Q: The target is a haloacid dehalogenase from Alkalispirochaeta.

Target sequence: MRGAVAIFDIDSTIMDTAPRNFRILREVAREYPVIAPAVEQLSVGDMGWNILDALETRMALPESLTRDISRFWSERFFTNHYALEDAPYQGVAEILWWIQREGGLLVYLTGRDEPGMAEGTRESFLRANLPAGEGTRFILKPDFETPDLVFKRRALEDIACLGTVWIAVENEPVNANLFARTFPDARVLLIDTITSPNPEIPDPEVIRFCRYGPD

Starting nanobody, numbered sequentially along its chain: QVQLVESGGGLVQPGGSLRLSCAASGFTLSSYVMGWFRQDPGKEREFVAALSAEGDRTAYADSVKGRFTISRDNAKNTLYLQMNNPKPEDTAVYYCARAFVGRFTLSESWYTYWGQGTQVTVSS

A model of the two together, with the target as the first chain:
Amino acid sequence: MRGAVAIFDIDSTIMDTAPRNFRILREVAREYPVIAPAVEQLSVGDMGWNILDALETRMALPESLTRDISRFWSERFFTNHYALEDAPYQGVAEILWWIQREGGLLVYLTGRDEPGMAEGTRESFLRANLPAGEGTRFILKPDFETPDLVFKRRALEDIACLGTVWIAVENEPVNANLFARTFPDARVLLIDTITSPNPEIPDPEVIRFCRYGPD
Amino acid sequence: QVQLVESGGGLVQPGGSLRLSCAASGFTLSSYVMGWFRQDPGKEREFVAALSAEGDRTAYADSVKGRFTISRDNAKNTLYLQMNNPKPEDTAVYYCARAFVGRFTLSESWYTYWGQGTQVTVSS
Repeated sequence: MRGAVAIFDIDSTIMDTAPRNFRILREVAREYPVIAPAVEQLSVGDMGWNILDALETRMALPESLTRDISRFWSERFFTNHYALEDAPYQGVAEILWWIQREGGLLVYLTGRDEPGMAEGTRESFLRANLPAGEGTRFILKPDFETPDLVFKRRALEDIACLGTVWIAVENEPVNANLFARTFPDARVLLIDTITSPNPEIPDPEVIRFCRYGPD
Repeated sequence: QVQLVESGGGLVQPGGSLRLSCAASGFTLSSYVMGWFRQDPGKEREFVAALSAEGDRTAYADSVKGRFTISRDNAKNTLYLQMNNPKPEDTAVYYCARAFVGRFTLSESWYTYWGQGTQVTVSS
């Protein structure tokens, strides 16, 4: 794999963010006790893209409470401290280390922002025993506000200069489609985990899968 | 019920002007980050403009900066996009959107409530 580049997204691709969301949900229940009975009926496995969706399966939410919970969540979710709650998806570590041992360059291309999350992202990888040293490159957004697709499109130009991209892995169809159009000779894989609302239809060449295998 | 209804689209000539409106119901518009996005058939949706909840921050795509202005009228609970000097490249369906996150963002992925869109066509 000398000169070969593998691109991985982080959120909902390498790292399951459900523990991060569940911790925040339990904390918000302490600040807003009216939701505590509903939260006690939920588990980390009930977390999806939006913590309000999980909560709404158990209770009705007035608009003002929805607004307050969203603000509480936003203040915590995009931080170094809460990034440490993430857990890698089963099987992903083995694949990342296999690529490293074969001499491939691992590029972690993420919509996480550098000021808010770079330290926590690296620390979470170290705690989870994921490759984070020599032979890896972390590419984060310069700020929270930058549109993800604009950022990733620019970053792919830089990544192409690092070597030949042979594989790219994403959970968001819009990003997978960008990768497939940018690197037509690469295998582009789309994992069926947590996806933002209103996803694009994956291009035909995008390969879908549900979980990381031993291969 | 959160609802966003765009209006004001139509045919406009290059160099003219058009004002899009987005009537919001089921929530207070000034409590949220709001945005305008647009999409051509067969292309990804792209960011156009955003306005912070406080109303003190705006951002624009480079392609529209200096020509388009985002604003709102809190009394009417309505968001606007003033389109001055439109170009043929501005032809698209325009969408009004409300962010889920409580932080100022231009990233489409954090906008969870969307209108049905209004067509703007710029012709010569």

A: All structures and binding outcomes here are computed predictions, with no affinity measurements behind them.

Q: What does S31G/F100Y/S107I do? Binder S31 in CDR1 grazes target R67. In CDR3, F100 rests against target W49, N50, L52 and W73, and S107 hydrogen-bonds to target D148.

A: The variant is predicted to bind far worse than the starting design and has no reliable pose. Isoleucine lacks serine's hydrogen-bonding hydroxyl, which may matter, though the three swaps cannot be separated.

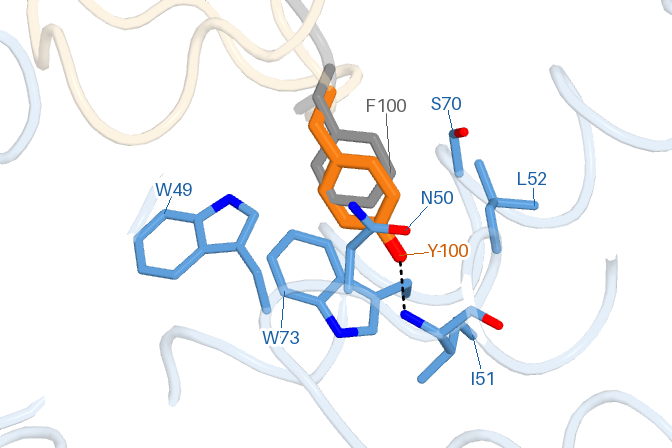
F100Y near target W49, N50, L52 and W73, with the old side chain gray, the new one orange and target residues blue. Throughout, dashed lines are the polar contacts of just the one model drawn; the discussion ignores those that don't recur across predictions.

Q: What about F27G/S109Y? F27 in CDR1 leans on target E63, while S109 in CDR3 only brushes target W49, D148 and S196.

A: Predicted affinity is higher, making this the running best. G27 hardly reaches target E63, but binder T28 gains a backbone hydrogen bond to it and binder R98 a salt bridge. Y109 hydrogen-bonds to target W49 and E172 and lies against both and S196, although binder S107 loses its bond to the target D148 backbone. Tyrosine plausibly fills space that serine leaves empty, but either swap could contribute.

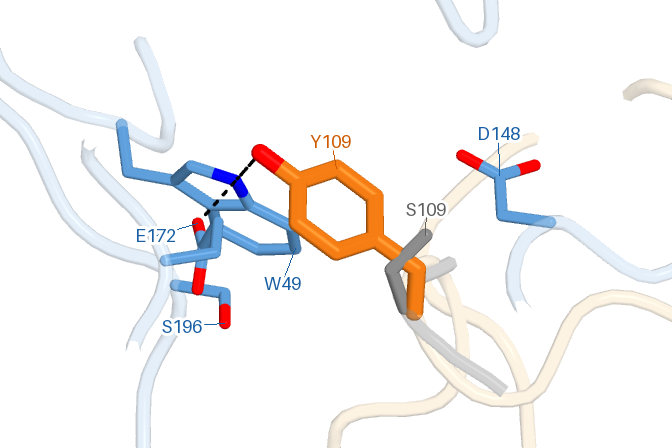
S109Y with target W49, D148, E172 and S196.

Q: Next is V101P/W110Y, in CDR3. V101 touches target W73, and W110 sits against target W49, W73 and F78.

A: It ranks lower, so neither swap is kept. Y110 retains those aromatic partners, while P101 lies against target R67 and S70. The binder's framework gains hydrogen bonds to target E200, but binder T28 and G102 lose theirs to target E63 and S74, and F100 leaves target W49. Those losses may outweigh the gains.

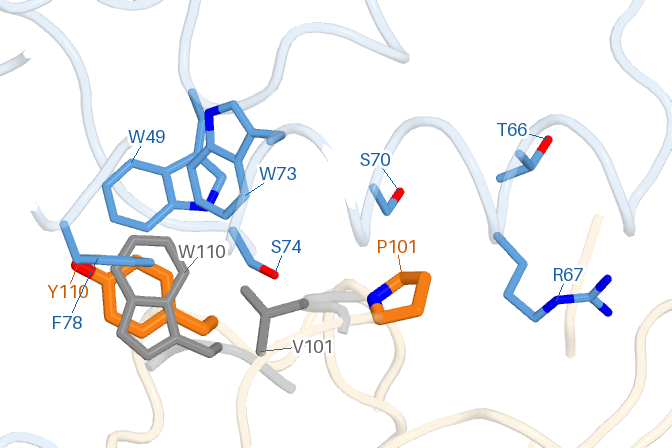
W110Y and V101P with target W49, R67, S70, W73 and F78.

Q: And R98Q/R103N/L106D? In CDR3, R98 forms the salt bridge with target E63, and R103 touches target F144. L106 lies against target E145 and P147, with a backbone-to-backbone hydrogen bond to E145.

A: Predicted affinity is far lower, and the pose is uncertain. Glutamine cannot form a salt bridge, and aspartate would put negative charge near target E145 and D148. Either could hurt.

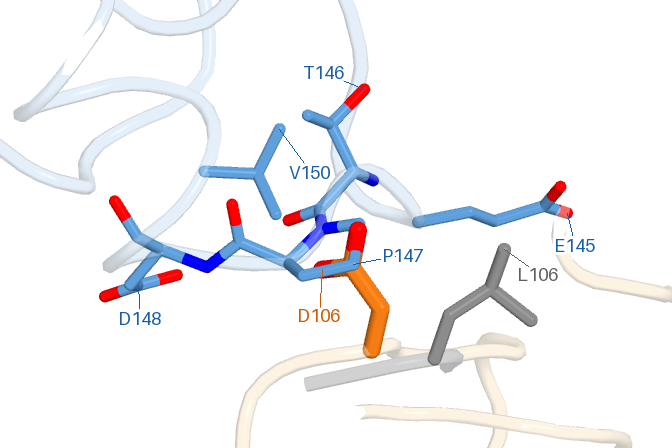
L106D, laid onto the earlier design's pose, with target E145, P147 and D148.

Q: How does Y32E/L106Y/W110M fare? Y32 in CDR1 hydrogen-bonds to target E63 and touches R67. L106 contacts target E145 and P147, and W110 meets target W49, W73 and F78.

A: It ranks far below the running best, with no dependable pose. Glutamate could repel target E63, and methionine gives up a ring among aromatic neighbours.

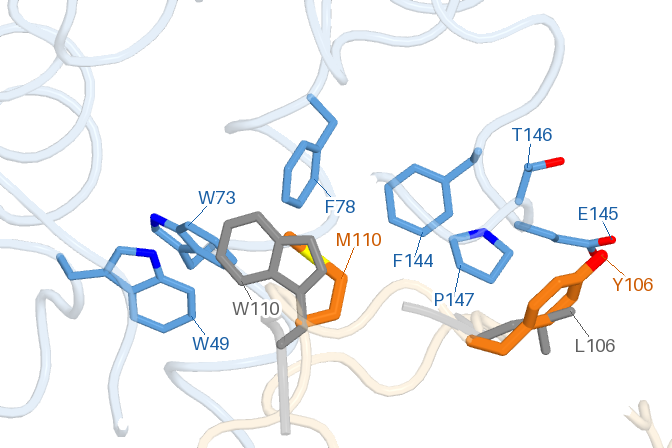
L106Y and W110M with target W49, W73, F78, E145 and P147.

Q: Consider S31D/S107T/W110Y. S31 rests on target R67, S107 hydrogen-bonds to target D148, and W110 has the same three aromatic partners.

A: This one is predicted to bind better and becomes the running best. D31 stays against target R67, where a negative charge should suit. T107 bonds to both the side chain and backbone of target D148 and nestles against it, perhaps helped by its extra methyl. Y110 keeps target W49 and F78. Binder R45 gains hydrogen bonds to target N198 and E200, while F100 trades target W49 and N50 for S74. W110Y also appears in a losing variant, so its own contribution is unclear.

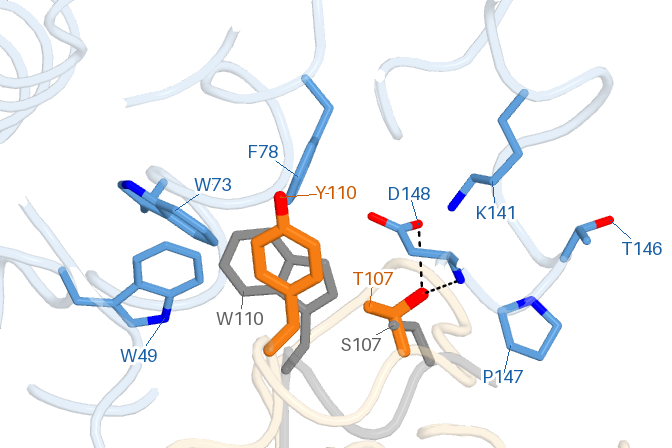
S107T and W110Y with target W49, W73, F78 and D148.

Q: What happens with L106R/T107R? L106 sits on target P147, and T107 holds target D148 through those hydrogen bonds.

A: Predicted affinity is much lower, and no trustworthy pose emerges. Arginine might seem suited to target E145 and D148, but this stretch probably needs a close fit that two long, charged side chains cannot provide.

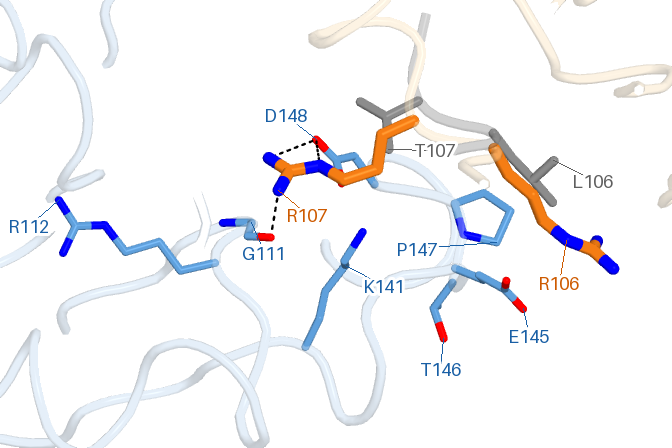
T107R and L106R with target K141, E145, P147 and D148.

Q: How about V101P/T105I/T112I, all in CDR3? V101 now lies against target R67, S70 and R71, its backbone hydrogen-bonding to S70 and S74. T105 touches target F144, and T112 touches target N50 and P197.

A: The variant ranks higher, and all three swaps carry forward. P101 keeps the packing and the bond to target S74. I105 reaches target F78 as well as F144, and I112 retains only P197. Binder F47, Y109 and Y110 gain contact with target P147, V174 and W73 respectively, while T28 loses a hydrogen bond to target E63. Isoleucine plausibly suits these nonpolar surfaces better than threonine. Proline may steady the loop, though its earlier appearance in a lower-ranked variant suggests that context matters.

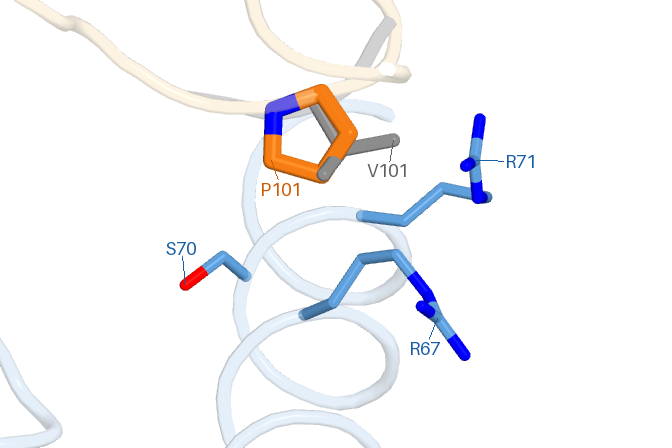
V101P with target R67, S70 and R71.

Q: Next comes Y32L/G102T/L106R. Y32 hydrogen-bonds to target E63 and touches R67, G102 in CDR3 skims target R71 and S74, and L106 rests on target E145 and P147.

A: It is predicted to bind far worse, with no settled pose. Leucine removes the hydroxyl at 32, threonine could restrict a bend that glycine allows, and arginine again replaces a nonpolar contact at 106.

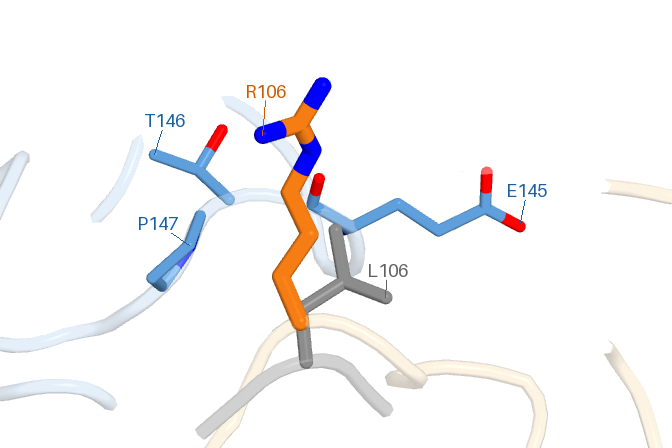
L106R, laid onto the earlier design's pose, with target E145, T146 and P147.

Q: And P101R/R103V/I105L? P101 sits against target R67, S70 and R71, R103 against target S74 and F144, and I105 against target F78 and F144.

A: This ranks far lower, and its placement is unreliable. Arginine at 101 would face two target arginines, so repulsion is a reasonable suspect, though the other swaps may also disturb packing on target F144.

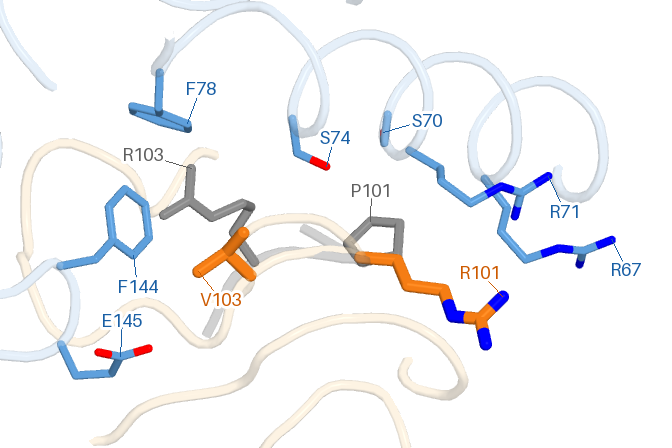
P101R and R103V with target R67, S70, R71, S74 and F144.

Q: What does F104A/T107V do? F104 in CDR3 lies against target E145, and T107 hydrogen-bonds to target D148.

A: Predicted affinity is far lower, with no convincing pose. Valine has threonine's shape without its hydroxyl, so it cannot make the same side-chain bonds. Alanine also removes a whole ring, however, so the hydroxyl's role is not isolated.

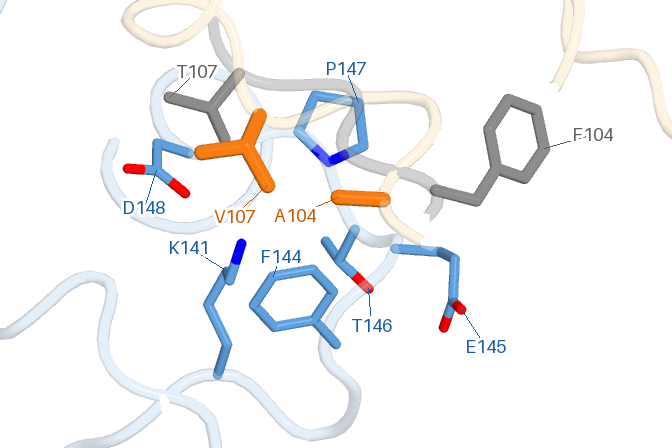
T107V and F104A with target F144, E145, P147 and D148.

Q: What about Y32D/Y111E? Y32 contacts target E63 and R67, while Y111 in CDR3 has no consistent contact with the target.

A: The variant is predicted to bind much worse, and it adopts a different pose. D32 makes no lasting contact, and E111 only grazes target W49 and P197. Aspartate may be repelled by target E63, and Y111 might support the loop from within.

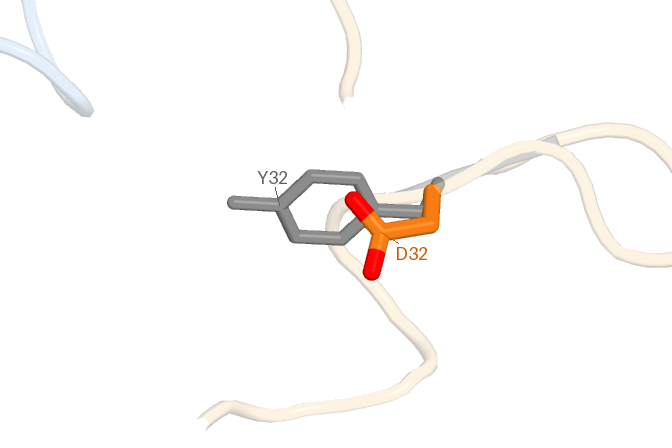
Y32D, with the old binder laid onto the new pose and no target residue close enough to draw.

Q: How does F100M/F104I/Y110T compare? F100 meets target W73, S74 and F78, F104 touches target E145, and Y110 meets target W49, W73 and F78.

A: It ranks far below the running best and lacks a credible pose. Three rings disappear at once, two of them from the target's aromatic patch, which probably needs their broad, flat surfaces.

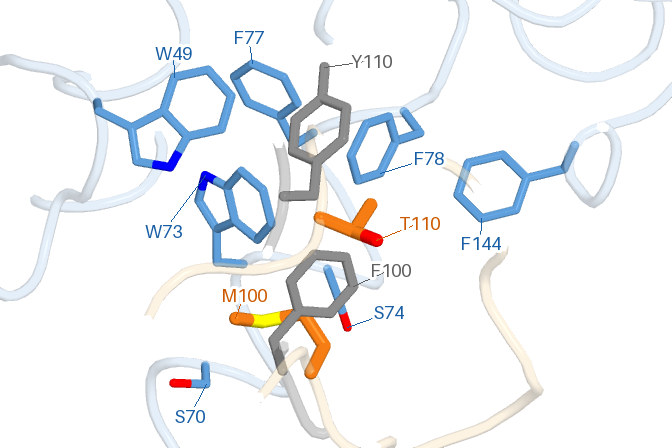
F100M and Y110T with target W49, W73, S74 and F78.

Q: Consider D31E/F100R/R103W. D31 touches target R67, F100 lies on target W73, S74 and F78, and R103 contacts target S74 and F144.

A: Predicted affinity is much lower, and the pose is unresolved. D31E preserves the charge, so likelier causes are burying arginine in the aromatic patch or crowding the loop with tryptophan.

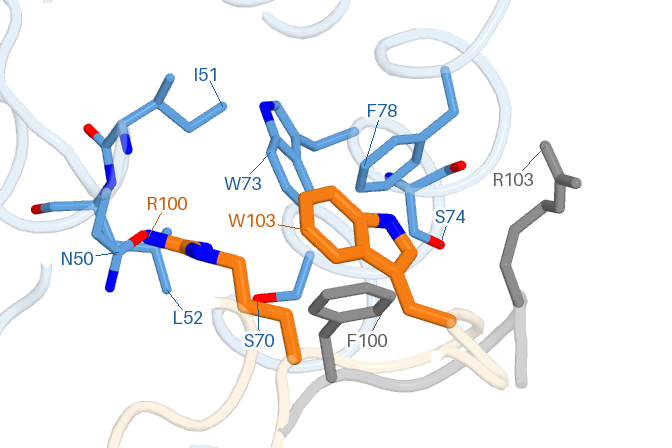
R103W and F100R, laid onto the earlier design's pose, with target W73, S74 and F78.

Q: And R98M/Y111N? R98 pairs with target E63, while Y111 makes no steady contact across the interface.

A: This is predicted to bind far worse, with no reliable pose. Methionine forfeits the salt bridge, as glutamine does. Target contacts cannot explain any cost of losing Y111.

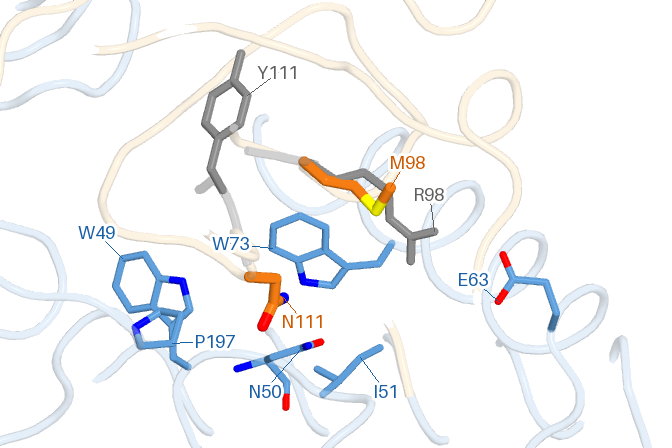
Y111N and R98M, laid onto the earlier design's pose, with target W49, E63 and P197.

Q: What happens with P101Q/F104R? P101 fits against target R67, S70 and R71, and F104 against target E145.

A: The variant ranks far lower and cannot be placed with confidence. Arginine could in principle pair with target E145, but losing the phenyl ring and proline's rigidity may cost more.

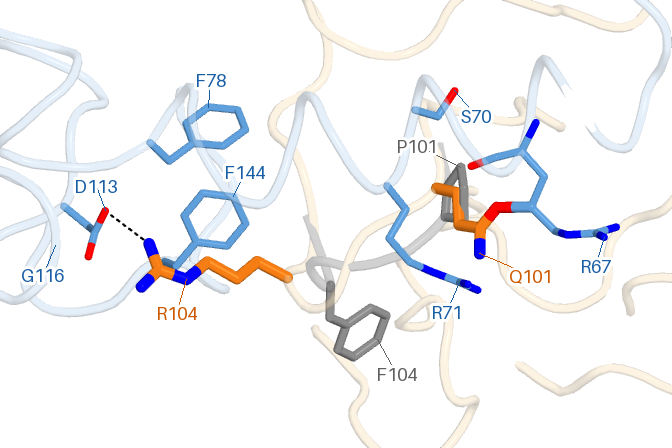
P101Q and F104R with target R67, S70, R71 and F144.

Q: How about F100W/T107V? F100 rests on target W73, S74 and F78, and T107 bonds to target D148.

A: Predicted affinity is far lower, and the pose is doubtful. Tryptophan may be too bulky here, but the variant also loses the hydroxyl at 107, so neither swap can be blamed alone.

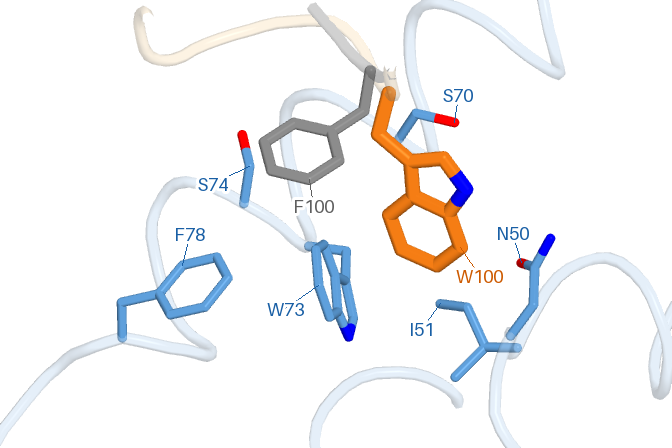
F100W with target S70, W73, S74 and F78.

Q: Which design is best overall?

A: The one carrying F27G/S31D/V101P/T105I/S107T/S109Y/W110Y/T112I. It is predicted to bind far better than the start, and its modelled interface is confident.

Its sequence: QVQLVESGGGLVQPGGSLRLSCAASGGTLSDYVMGWFRQDPGKEREFVAALSAEGDRTAYADSVKGRFTISRDNAKNTLYLQMNNPKPEDTAVYYCARAFPGRFILTEYYYIYWGQGTQVTVSS

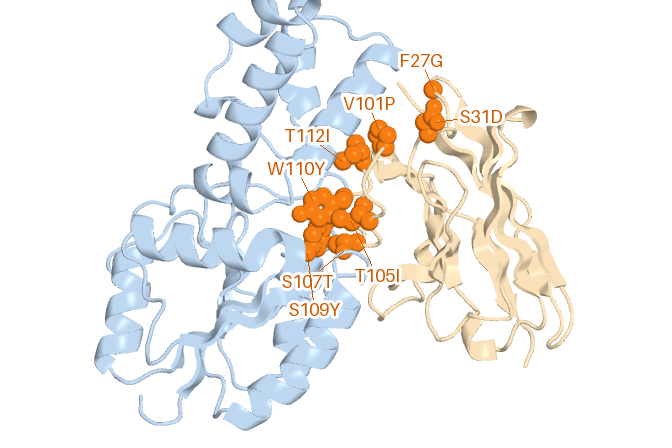
The whole final complex, with the target pale blue, the binder pale orange and side chains that differ from the start as orange spheres.

Q: What does this target want from a binder?

A: The predictions favor an interface carried mainly by CDR3. Binder F100, Y109 and Y110 supply rings for the target's W49, W73 and F78 patch. Nonpolar I105, L106 and I112 cover target F144, P147 and P197, while P101, R103 and F104 fit against target S70, F144 and E145 respectively. Position 107 suits a small hydroxyl-bearing side chain facing target D148.

Around that core, binder Y32 and R98 hold target E63, and D31 sits by target R67. Salt bridges persist from the start between binder E44 and target R153 and R181, and between binder R57 and target E145.

The predictions argue against acids at binder 32, neutral residues at 98, arginine at 101, charges at 106, and losing the hydroxyl at 107 or the rings at 100, 104 and 110. Every variant combines swaps, so these preferences are inferences from groups of changes.